Side-chain edits in a nanobody designed against Immunity protein 53

The target was Immunity protein 53 from Dyadobacter, and the sequence used may represent one domain of it. The site centred on a set of strands, with neighbouring loops and a stretch of helix, and offered a mix of aromatic rings, acidic side chains and exposed backbone.

Target sequence: MTLPQTYLQTGWGDSVDDVDMEDVSWAISETIEMDDEHGVFWVGIFVGDFEVTLEAKKDLTVTGIFNEDEDENVEAKFANWIEIEELYKVFLTKDFDQVRATLKAR

Starting nanobody: QWQLVESGGGLVQAGGSLRLSCTASGFWFRVYMMGWYRQTAGNEREWVAFIANRNYTNYADSVKGRFTISRDNAKNTVYLQMNSLKPEDTAVYYCATRVFRKENRDRPDYYWGQGTPVTVSS

Structure prediction before any mutation:
């Protein structure tokens, strides 16, 4: 049994394996249509023994969860979904340093 | 071979409590959302609760405040603690997961347990 490298989960109960940007775009579209309680999704990437997660909420709040250290959780509010989608592109390339820097600069 | 096995169902008086368990095998349990569903005779299965791999939870309105879903990833087990049970909670309870795979994004793979019956008498 092979561990998937990436996954996506949603606040309305869906799971997706082996995530690409089509899945992220789908999740964004569905999140926009959800009520505030369920309007959230996250993507996780496994790197060796640890996991990095990027969560996005309907209110445009994005949280990076850098599992090496609980102090590494970084949250930022974005202006629009276009910017969030661009961050997910960077995230899926596994450039976590850039993702962390982008979140901290907001 | 993905398998889900429920246990813990039974007969209980109204106001009582039960704890259901669902043990998973054959897959990497911790990366999938797990859910509980229930079904009464002649009706479709009704969603009850789900839990994500980071303990993000959600509940159907009819069970909020009474039911608690939890998971133990080390034991590949998801639980449903059911308190303040009512006759309306009588059903067969199923644990399940639903996964959209890269090879077939427009049709999810569903994995169901065989169900555990719960009867709540008045």
């Amino acid at each position: 049994m092979t561990l998937p490298q990436t996954y996506l989960q949603t606040g309305w109960g869906d799971s997706v394996d082996d995530v690409d940007m089509e899945d992220v775009s789908w999740a964004i579209s569905e999140t926009i249509e959800m009520d505030d309680e369920h309007g959230v999704f996250w993507v996780g990437i496994f790197v060796g023994d640890f996991e990095v997660t990027l969560e996005a909420k309907k209110d445009l709040t994005v949280t990076g969860i850098f599992n090496e250290d609980e102090d590494e959780n970084v949250e930022a509010k974005f202006a629009n979904w276009i910017e969030i989608e661009e961050l997910y592109k960077v995230f899926l390339t596994k450039d976590f340093d850039q993702v962390r820097a982008t979140l901290k600069a907001r | 071979q993905w398998q889900l096995v429920e246990s813990g169902g039974g007969l209980v008086q109204a106001g009582g409590s039960l704890r259901l368990s669902c043990t998973a095998s054959g897959f990497w349990f911790r990366v999938y959302m797990m859910g509980w569903y229930r079904q009464t005779a002649g009706n479709e299965r009704e969603w009850v609760a789900f839990i994500a791999n980071r303990n993000y939870t959600n509940y159907a309105d009819s069970v909020k405040g009474r039911f608690t879903i939890s998971r133990d990833n080390a034991k590949n087990t998801v639980y449903l603690q059911m308190n303040s049970l009512k006759p309306e909670d009588t059903a067969v309870y199923y644990c399940a997961t639903r996964v959209f795979r890269k090879e077939n994004r427009d049709r999810p793979d569903y994995y169901w347990g065989q169900g555990t019956p719960v009867t709540v008498s008045s």

All structures and binding effects described here came from model predictions, so experiments might show something different. Residues were numbered sequentially along each chain, with no antibody numbering scheme. The mutants formed a ranked series, each made from the best design so far and compared with it, and an edit was carried forward only if it improved the prediction.

The first mutant, R98N in the nanobody's CDR3, left predicted binding about the same. The arginine had formed a salt bridge with target D14. The shorter, neutral asparagine instead made a hydrogen bond to the backbone of target G13, while binder V99 came against target V16. The new contacts may have made up for the lost charge pair. Arginine stayed.

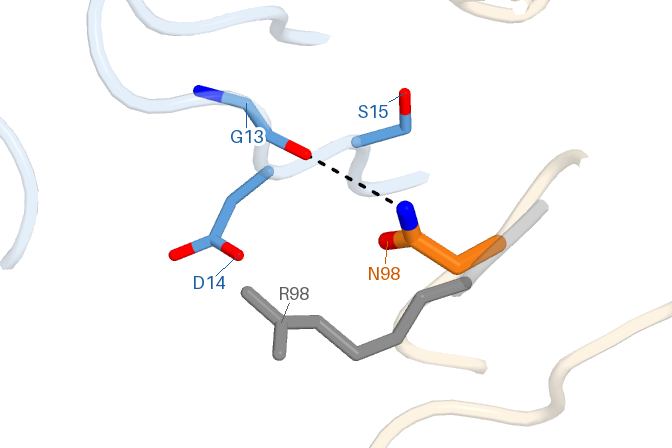
R98N, with the old side chain in gray, the new one in orange, and target G13, D14 and S15 in blue. Each close-up shows one of several predicted models, with close polar atoms joined by dashes; a bond that most other predictions lack is treated as absent in the text.

N58Y, in CDR2, made no appreciable difference to the modelled interaction. Asparagine had hydrogen-bonded to target H38, whereas tyrosine rested against H38 and G11, and binder N53 gained a hydrogen bond to target W42. Exchanging a small polar group for a broad ring seemed an even trade, and the edit was set aside.

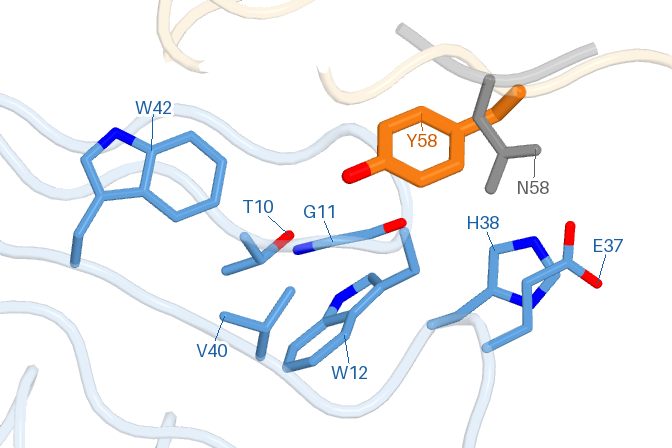
N58Y among target residues including G11, E37, H38 and W42.

With M33F, in CDR1, the nanobody was expected to bind about as well as before. Methionine had touched target Q9 and G13 and made a backbone hydrogen bond to S15. Phenylalanine lay along target G13, D14 and S15 without that bond. Binder N53 and V99 picked up contacts too, but the gains apparently only balanced the losses, so methionine remained.

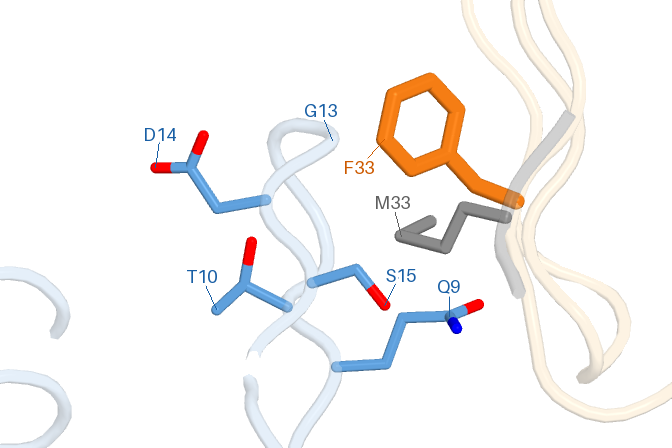
M33F beside target Q9, G13, D14 and S15.

Back in CDR2, N58Q was predicted neither to boost nor to diminish binding. Glutamine, longer by a methylene group, lost the hydrogen bond to target H38 and only grazed that residue, while binder V99 met target V16. Together with the tyrosine result, this suggested that the bond to H38 was dispensable. Asparagine was retained.

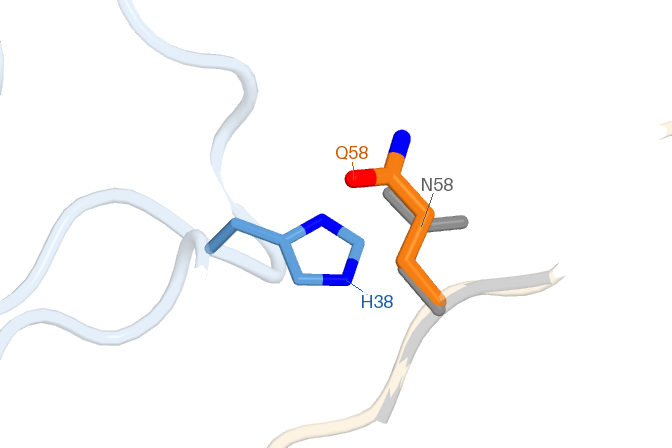
N58Q near target H38, with the old binder laid onto the new pose.

V99S, in CDR3, was predicted to diminish binding and was dropped. Valine had only brushed target S15 and D17, and serine brushed S15 alone. More changed along the loop: binder R101 lost its salt bridge to target D17, and binder R105 lost its hydrogen bonds to the backbone of target D17 and D18. New contacts with target W26 and E22 did not compensate. Valine's branched side chain favors an extended backbone, so it may have helped to shape the loop.

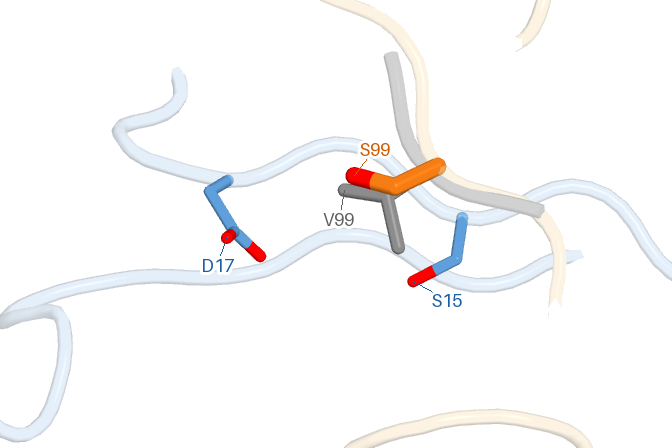
V99S with target S15 and D17.

At the next CDR3 position, F100T made the modelled interaction stronger, and this mutant became the best design so far. Phenylalanine had leaned on target D14 while its backbone paired with those of S15 and D17. Threonine kept the S15 pairing, hydrogen-bonded to D14 and touched target W26. Binder R98 also gained a bond to the backbone of target W12, and CDR1 added contacts, although binder R105 lost its bonds to the target backbone. A bulky ring may have been an awkward neighbour for this acidic stretch of strand.

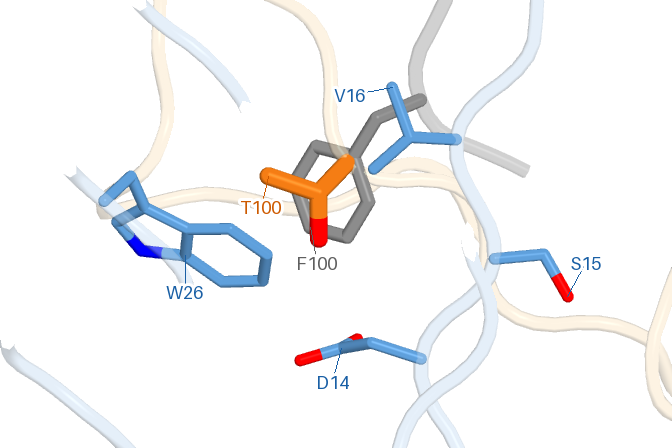
F100T alongside target D14, S15, V16 and W26.

Adding M33V in CDR1 was predicted to boost binding, making M33V/F100T the best design so far. Valine kept methionine's contacts with target Q9 and G13 and the backbone hydrogen bond to S15, while giving up a contact with T10. In CDR2, N53 now reached target Q9 and R54 reached target I65. A compact, less flexible side chain plausibly let the two surfaces settle together more comfortably.

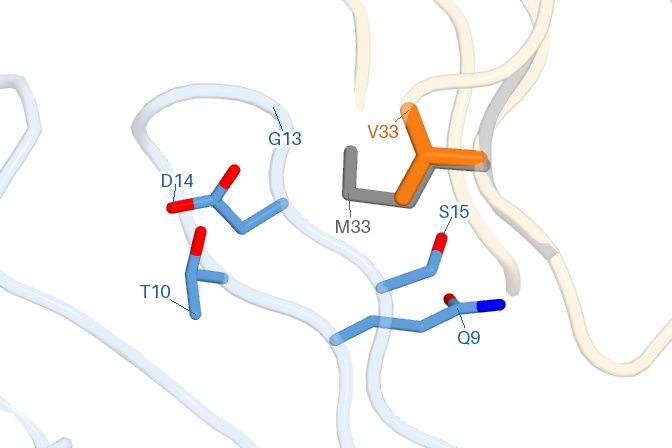
M33V facing target Q9, T10, G13 and S15.

R30N, also in CDR1, left the modelled interaction essentially unchanged. By this stage the arginine lay against target F46 and formed a salt bridge with E51, whereas asparagine only skimmed target Q9 and F46. Charge pairs exposed to water often contribute little net stability, which could explain why the loss was tolerated. The edit was not kept.

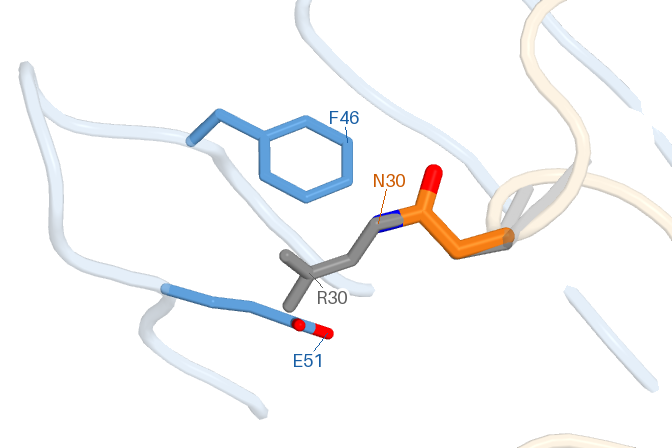
R30N next to target F46 and E51.

The CDR3 mutant R105F was expected to be an equally good binder and was not adopted. Arginine had paired with D23 and touched W26 on the target's helix. Phenylalanine lay across E22, D23 and W26, and binder K102 gained contacts with target D20 and E22. The helix appeared to accept either a charge partner or a ring covering its surface.

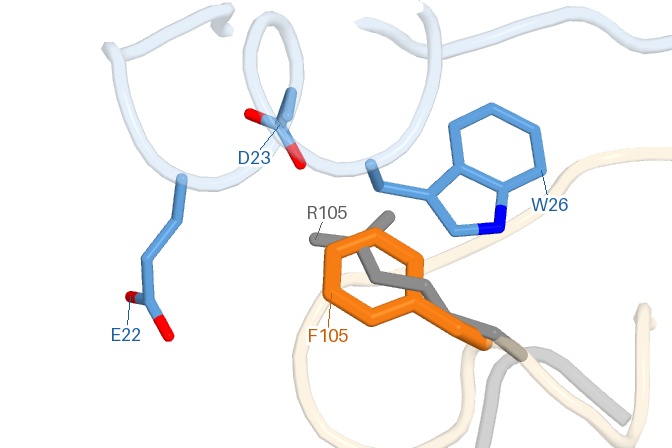
R105F with target E22, D23 and W26.

With A52L, in CDR2, the modelled interaction got weaker, so alanine stayed. Its methyl group had sat against target W42. Leucine touched both W42 and Q9, and binder R54 also came against W42, so the contacts alone did not explain the decline. One reading was that the space beside the tryptophan suited a small residue and took leucine only with strain.

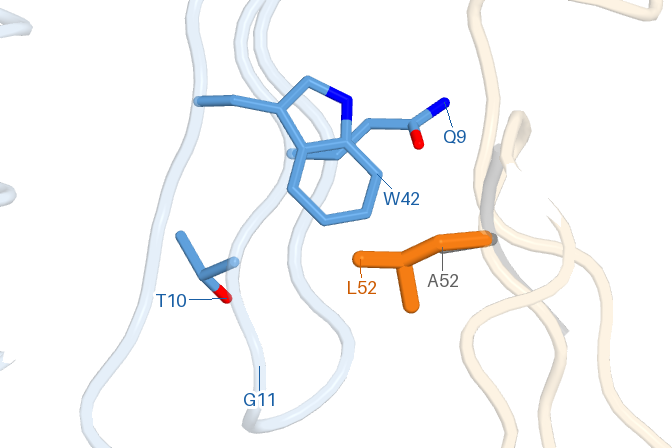
A52L amid target Q9, T10, G11 and W42.

W28F, in CDR1, had little effect on predicted binding. Tryptophan had spanned target L3 and F46, and the smaller phenylalanine retained only F46. The extra reach toward the target's N-terminus therefore seemed to matter little, at least with an aromatic ring still present. Tryptophan remained.

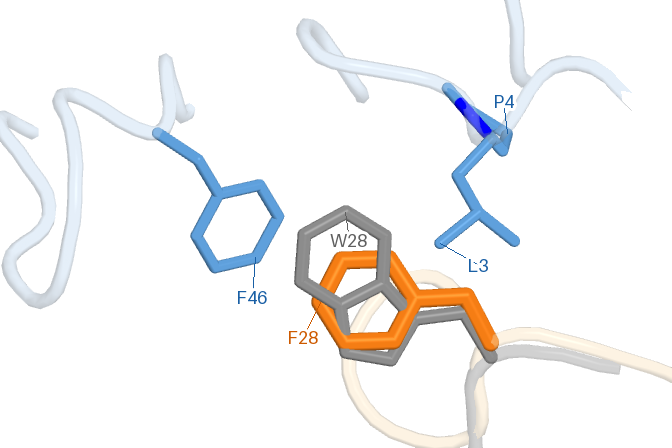
W28F near target L3, P4 and F46.

V31K, in the same loop, was expected to give neither a stronger nor a weaker binder. Valine had nestled against target P4, Y7 and F46, with a backbone hydrogen bond to Q9. Lysine kept that bond and the Y7 contact, and added a hydrogen bond to target Q5, while binder W28 shifted from target L3 to Q5. The polar gain may have offset the lost hydrophobic contact. Valine was kept.

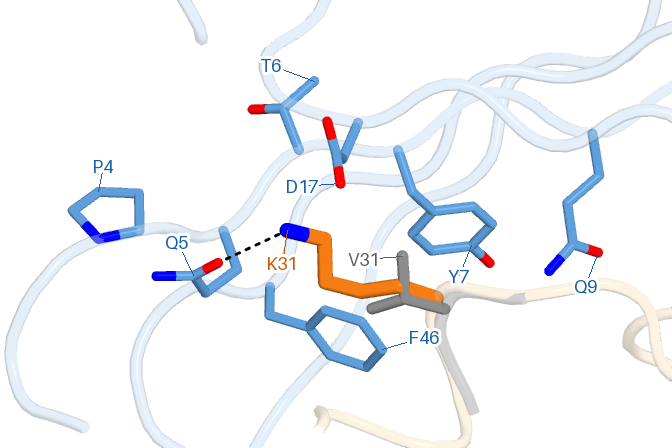
V31K among target P4, Q5, Y7, Q9 and F46.

Predicted binding held steady with T100K in CDR3, and threonine stayed. Lysine preserved the backbone pairing with target S15 and the contact with W26, but not the hydrogen bond to D14, and some contacts elsewhere loosened. This argued against the D14 bond as the main reason threonine had outperformed phenylalanine. What threonine and lysine shared was contact with W26 and the absence of a bulky ring.

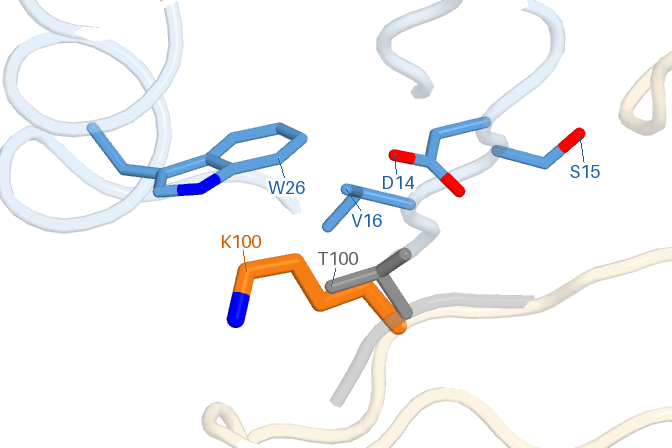
T100K beside target D14, S15, V16 and W26.

The CDR2 mutant F50V was expected to be a weaker binder and was discarded. Phenylalanine had covered target G11, W12 and G13, while valine made no lasting contact with the target. Other CDR2 contacts rearranged, with binder Y56 leaving target G11 and bonding to E55. Glycines leave the backbone open for a flat ring to lie on, and valine was probably too short to reach it.

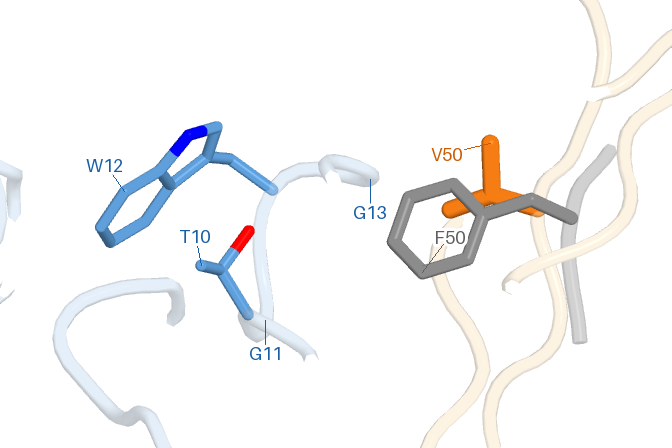
F50V opposite target T10, G11, W12 and G13.

R101K, in CDR3, left the modelled interaction about as strong as before. Arginine had formed a salt bridge with target D17, but lysine, despite its matching charge, found no stable partner. Binder K102 meanwhile shifted its contact from target D23 to E22. The salt bridge appeared to add little, and with no gain from the edit, arginine remained.

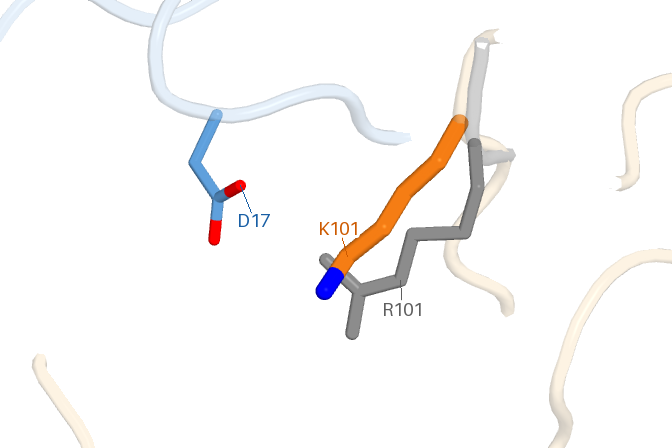
R101K with target D17.

Y32Q, in CDR1, was predicted to diminish binding and was not carried forward. Tyrosine had lain against target S15 and D17 and hydrogen-bonded to D17, whereas glutamine scarcely reached Q9 and D17. Despite some new contacts nearby, binder V31 lost touch with target Y7, and binder V33 lost its backbone hydrogen bond to target S15. The rigid ring may have both engaged the target and held its neighbours in position.

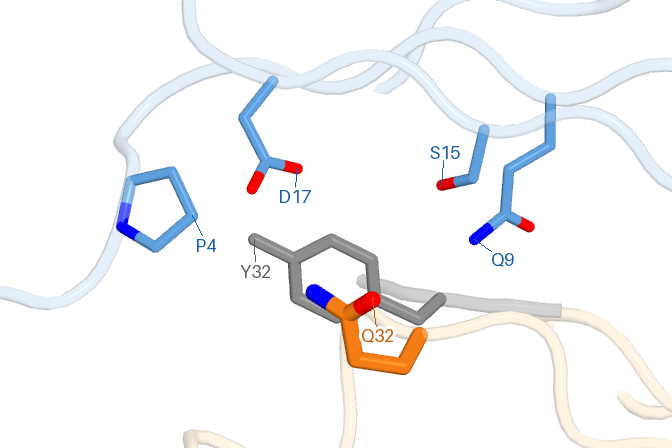
Y32Q near target P4, Q9, S15 and D17.

V33Q, next along CDR1, made the modelled interaction weaker, so valine stayed. Glutamine kept valine's contacts and added hydrogen bonds to the backbone of target T10 and D14. However, binder W28 parted from target F46, and binder N53 from target Y7. The cost of stripping water from an amide and fixing a long side chain may have outweighed the new bonds. Alongside methionine and phenylalanine, glutamine suggested that this position preferred something small and nonpolar.

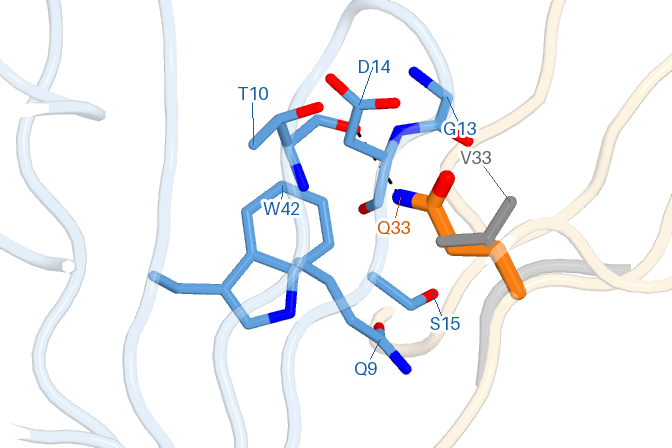
V33Q among target Q9, T10, G13, D14 and S15.

F29I, in CDR1, was expected to give a stronger binder, and it joined M33V/F100T in the best design so far. Neither phenylalanine nor isoleucine made sustained contact with the target, so direct contacts did not explain the result. Elsewhere, binder W28 exchanged target F46 for M1, binder N53 moved from lying against target Y7 and Q9 to W42, and binder R54 also met W42. The edit may have acted indirectly, by changing how CDR1 sat against the rest of the nanobody.

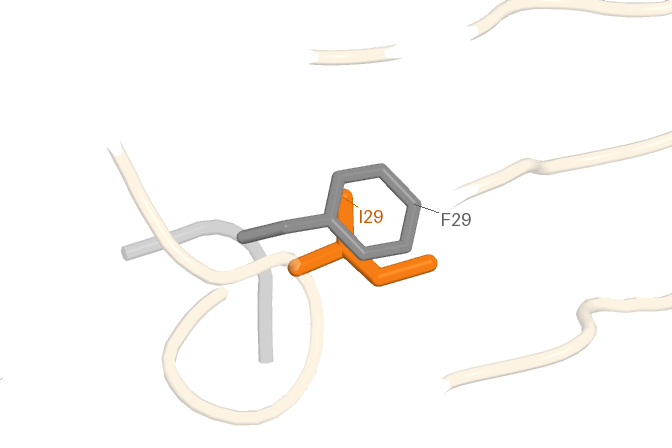
F29I, with no target residue close enough to be drawn.

On this new background, the CDR3 edit R101K again left predicted binding about the same. The salt bridge to target D17 disappeared, and lysine made no lasting contact in its place. Seeing this on both backgrounds supported the inference that the bridge was not essential. The edit was not adopted.

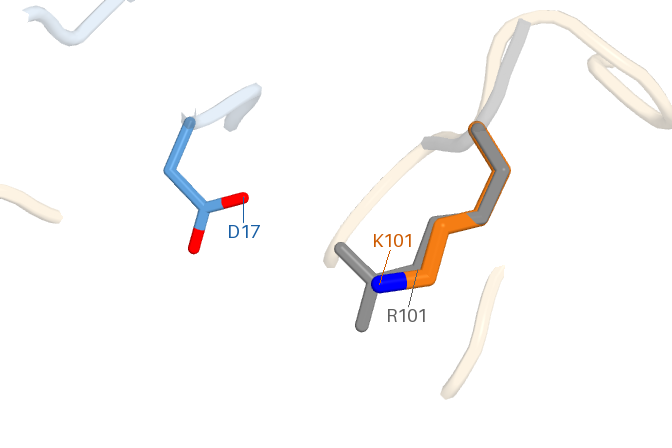
R101K and target D17 in close-up.

The best design overall was F29I/M33V/F100T, which was expected to be a far stronger binder than the starting nanobody. Its interface was predicted with confidence.

Final nanobody: QWQLVESGGGLVQAGGSLRLSCTASGFWIRVYVMGWYRQTAGNEREWVAFIANRNYTNYADSVKGRFTISRDNAKNTVYLQMNSLKPEDTAVYYCATRVTRKENRDRPDYYWGQGTPVTVSS

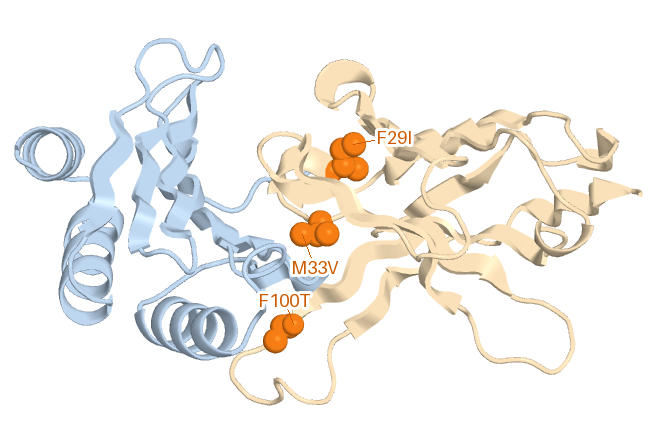
The whole final complex, with the target in pale blue, the binder in pale orange and the side chains of F29I/M33V/F100T as orange spheres.

Taken together, the predictions favored a binder that fitted closely along the target from Q9 to D17, with backbone hydrogen bonds to Q9 and S15. Aromatic side chains appeared to carry much of that fit: binder F50 over target G11, W12 and G13, and binder Y32 against target S15 and D17. Nearby, the preference was for small residues, with valine at binder position 33 and alanine at 52, beside target W42. Binder position 100 did better with threonine than with phenylalanine, and lysine served about as well as threonine. Isoleucine at 29 and valine at 99 were favored despite little or no direct contact, perhaps because they supported the loops.

The predictions were more permissive at binder positions 28, 31 and 58, and at the arginines at 30, 98, 101 and 105, whose salt bridges to this acidic target could each be given up singly. The changes to avoid were replacing the ring at 32 with glutamine or the ring at 50 with valine, enlarging 52 to leucine, putting a long polar side chain at 33, and placing serine at 99. Against this target, the predictions favored a side chain of suitable size and shape over one that simply added contacts.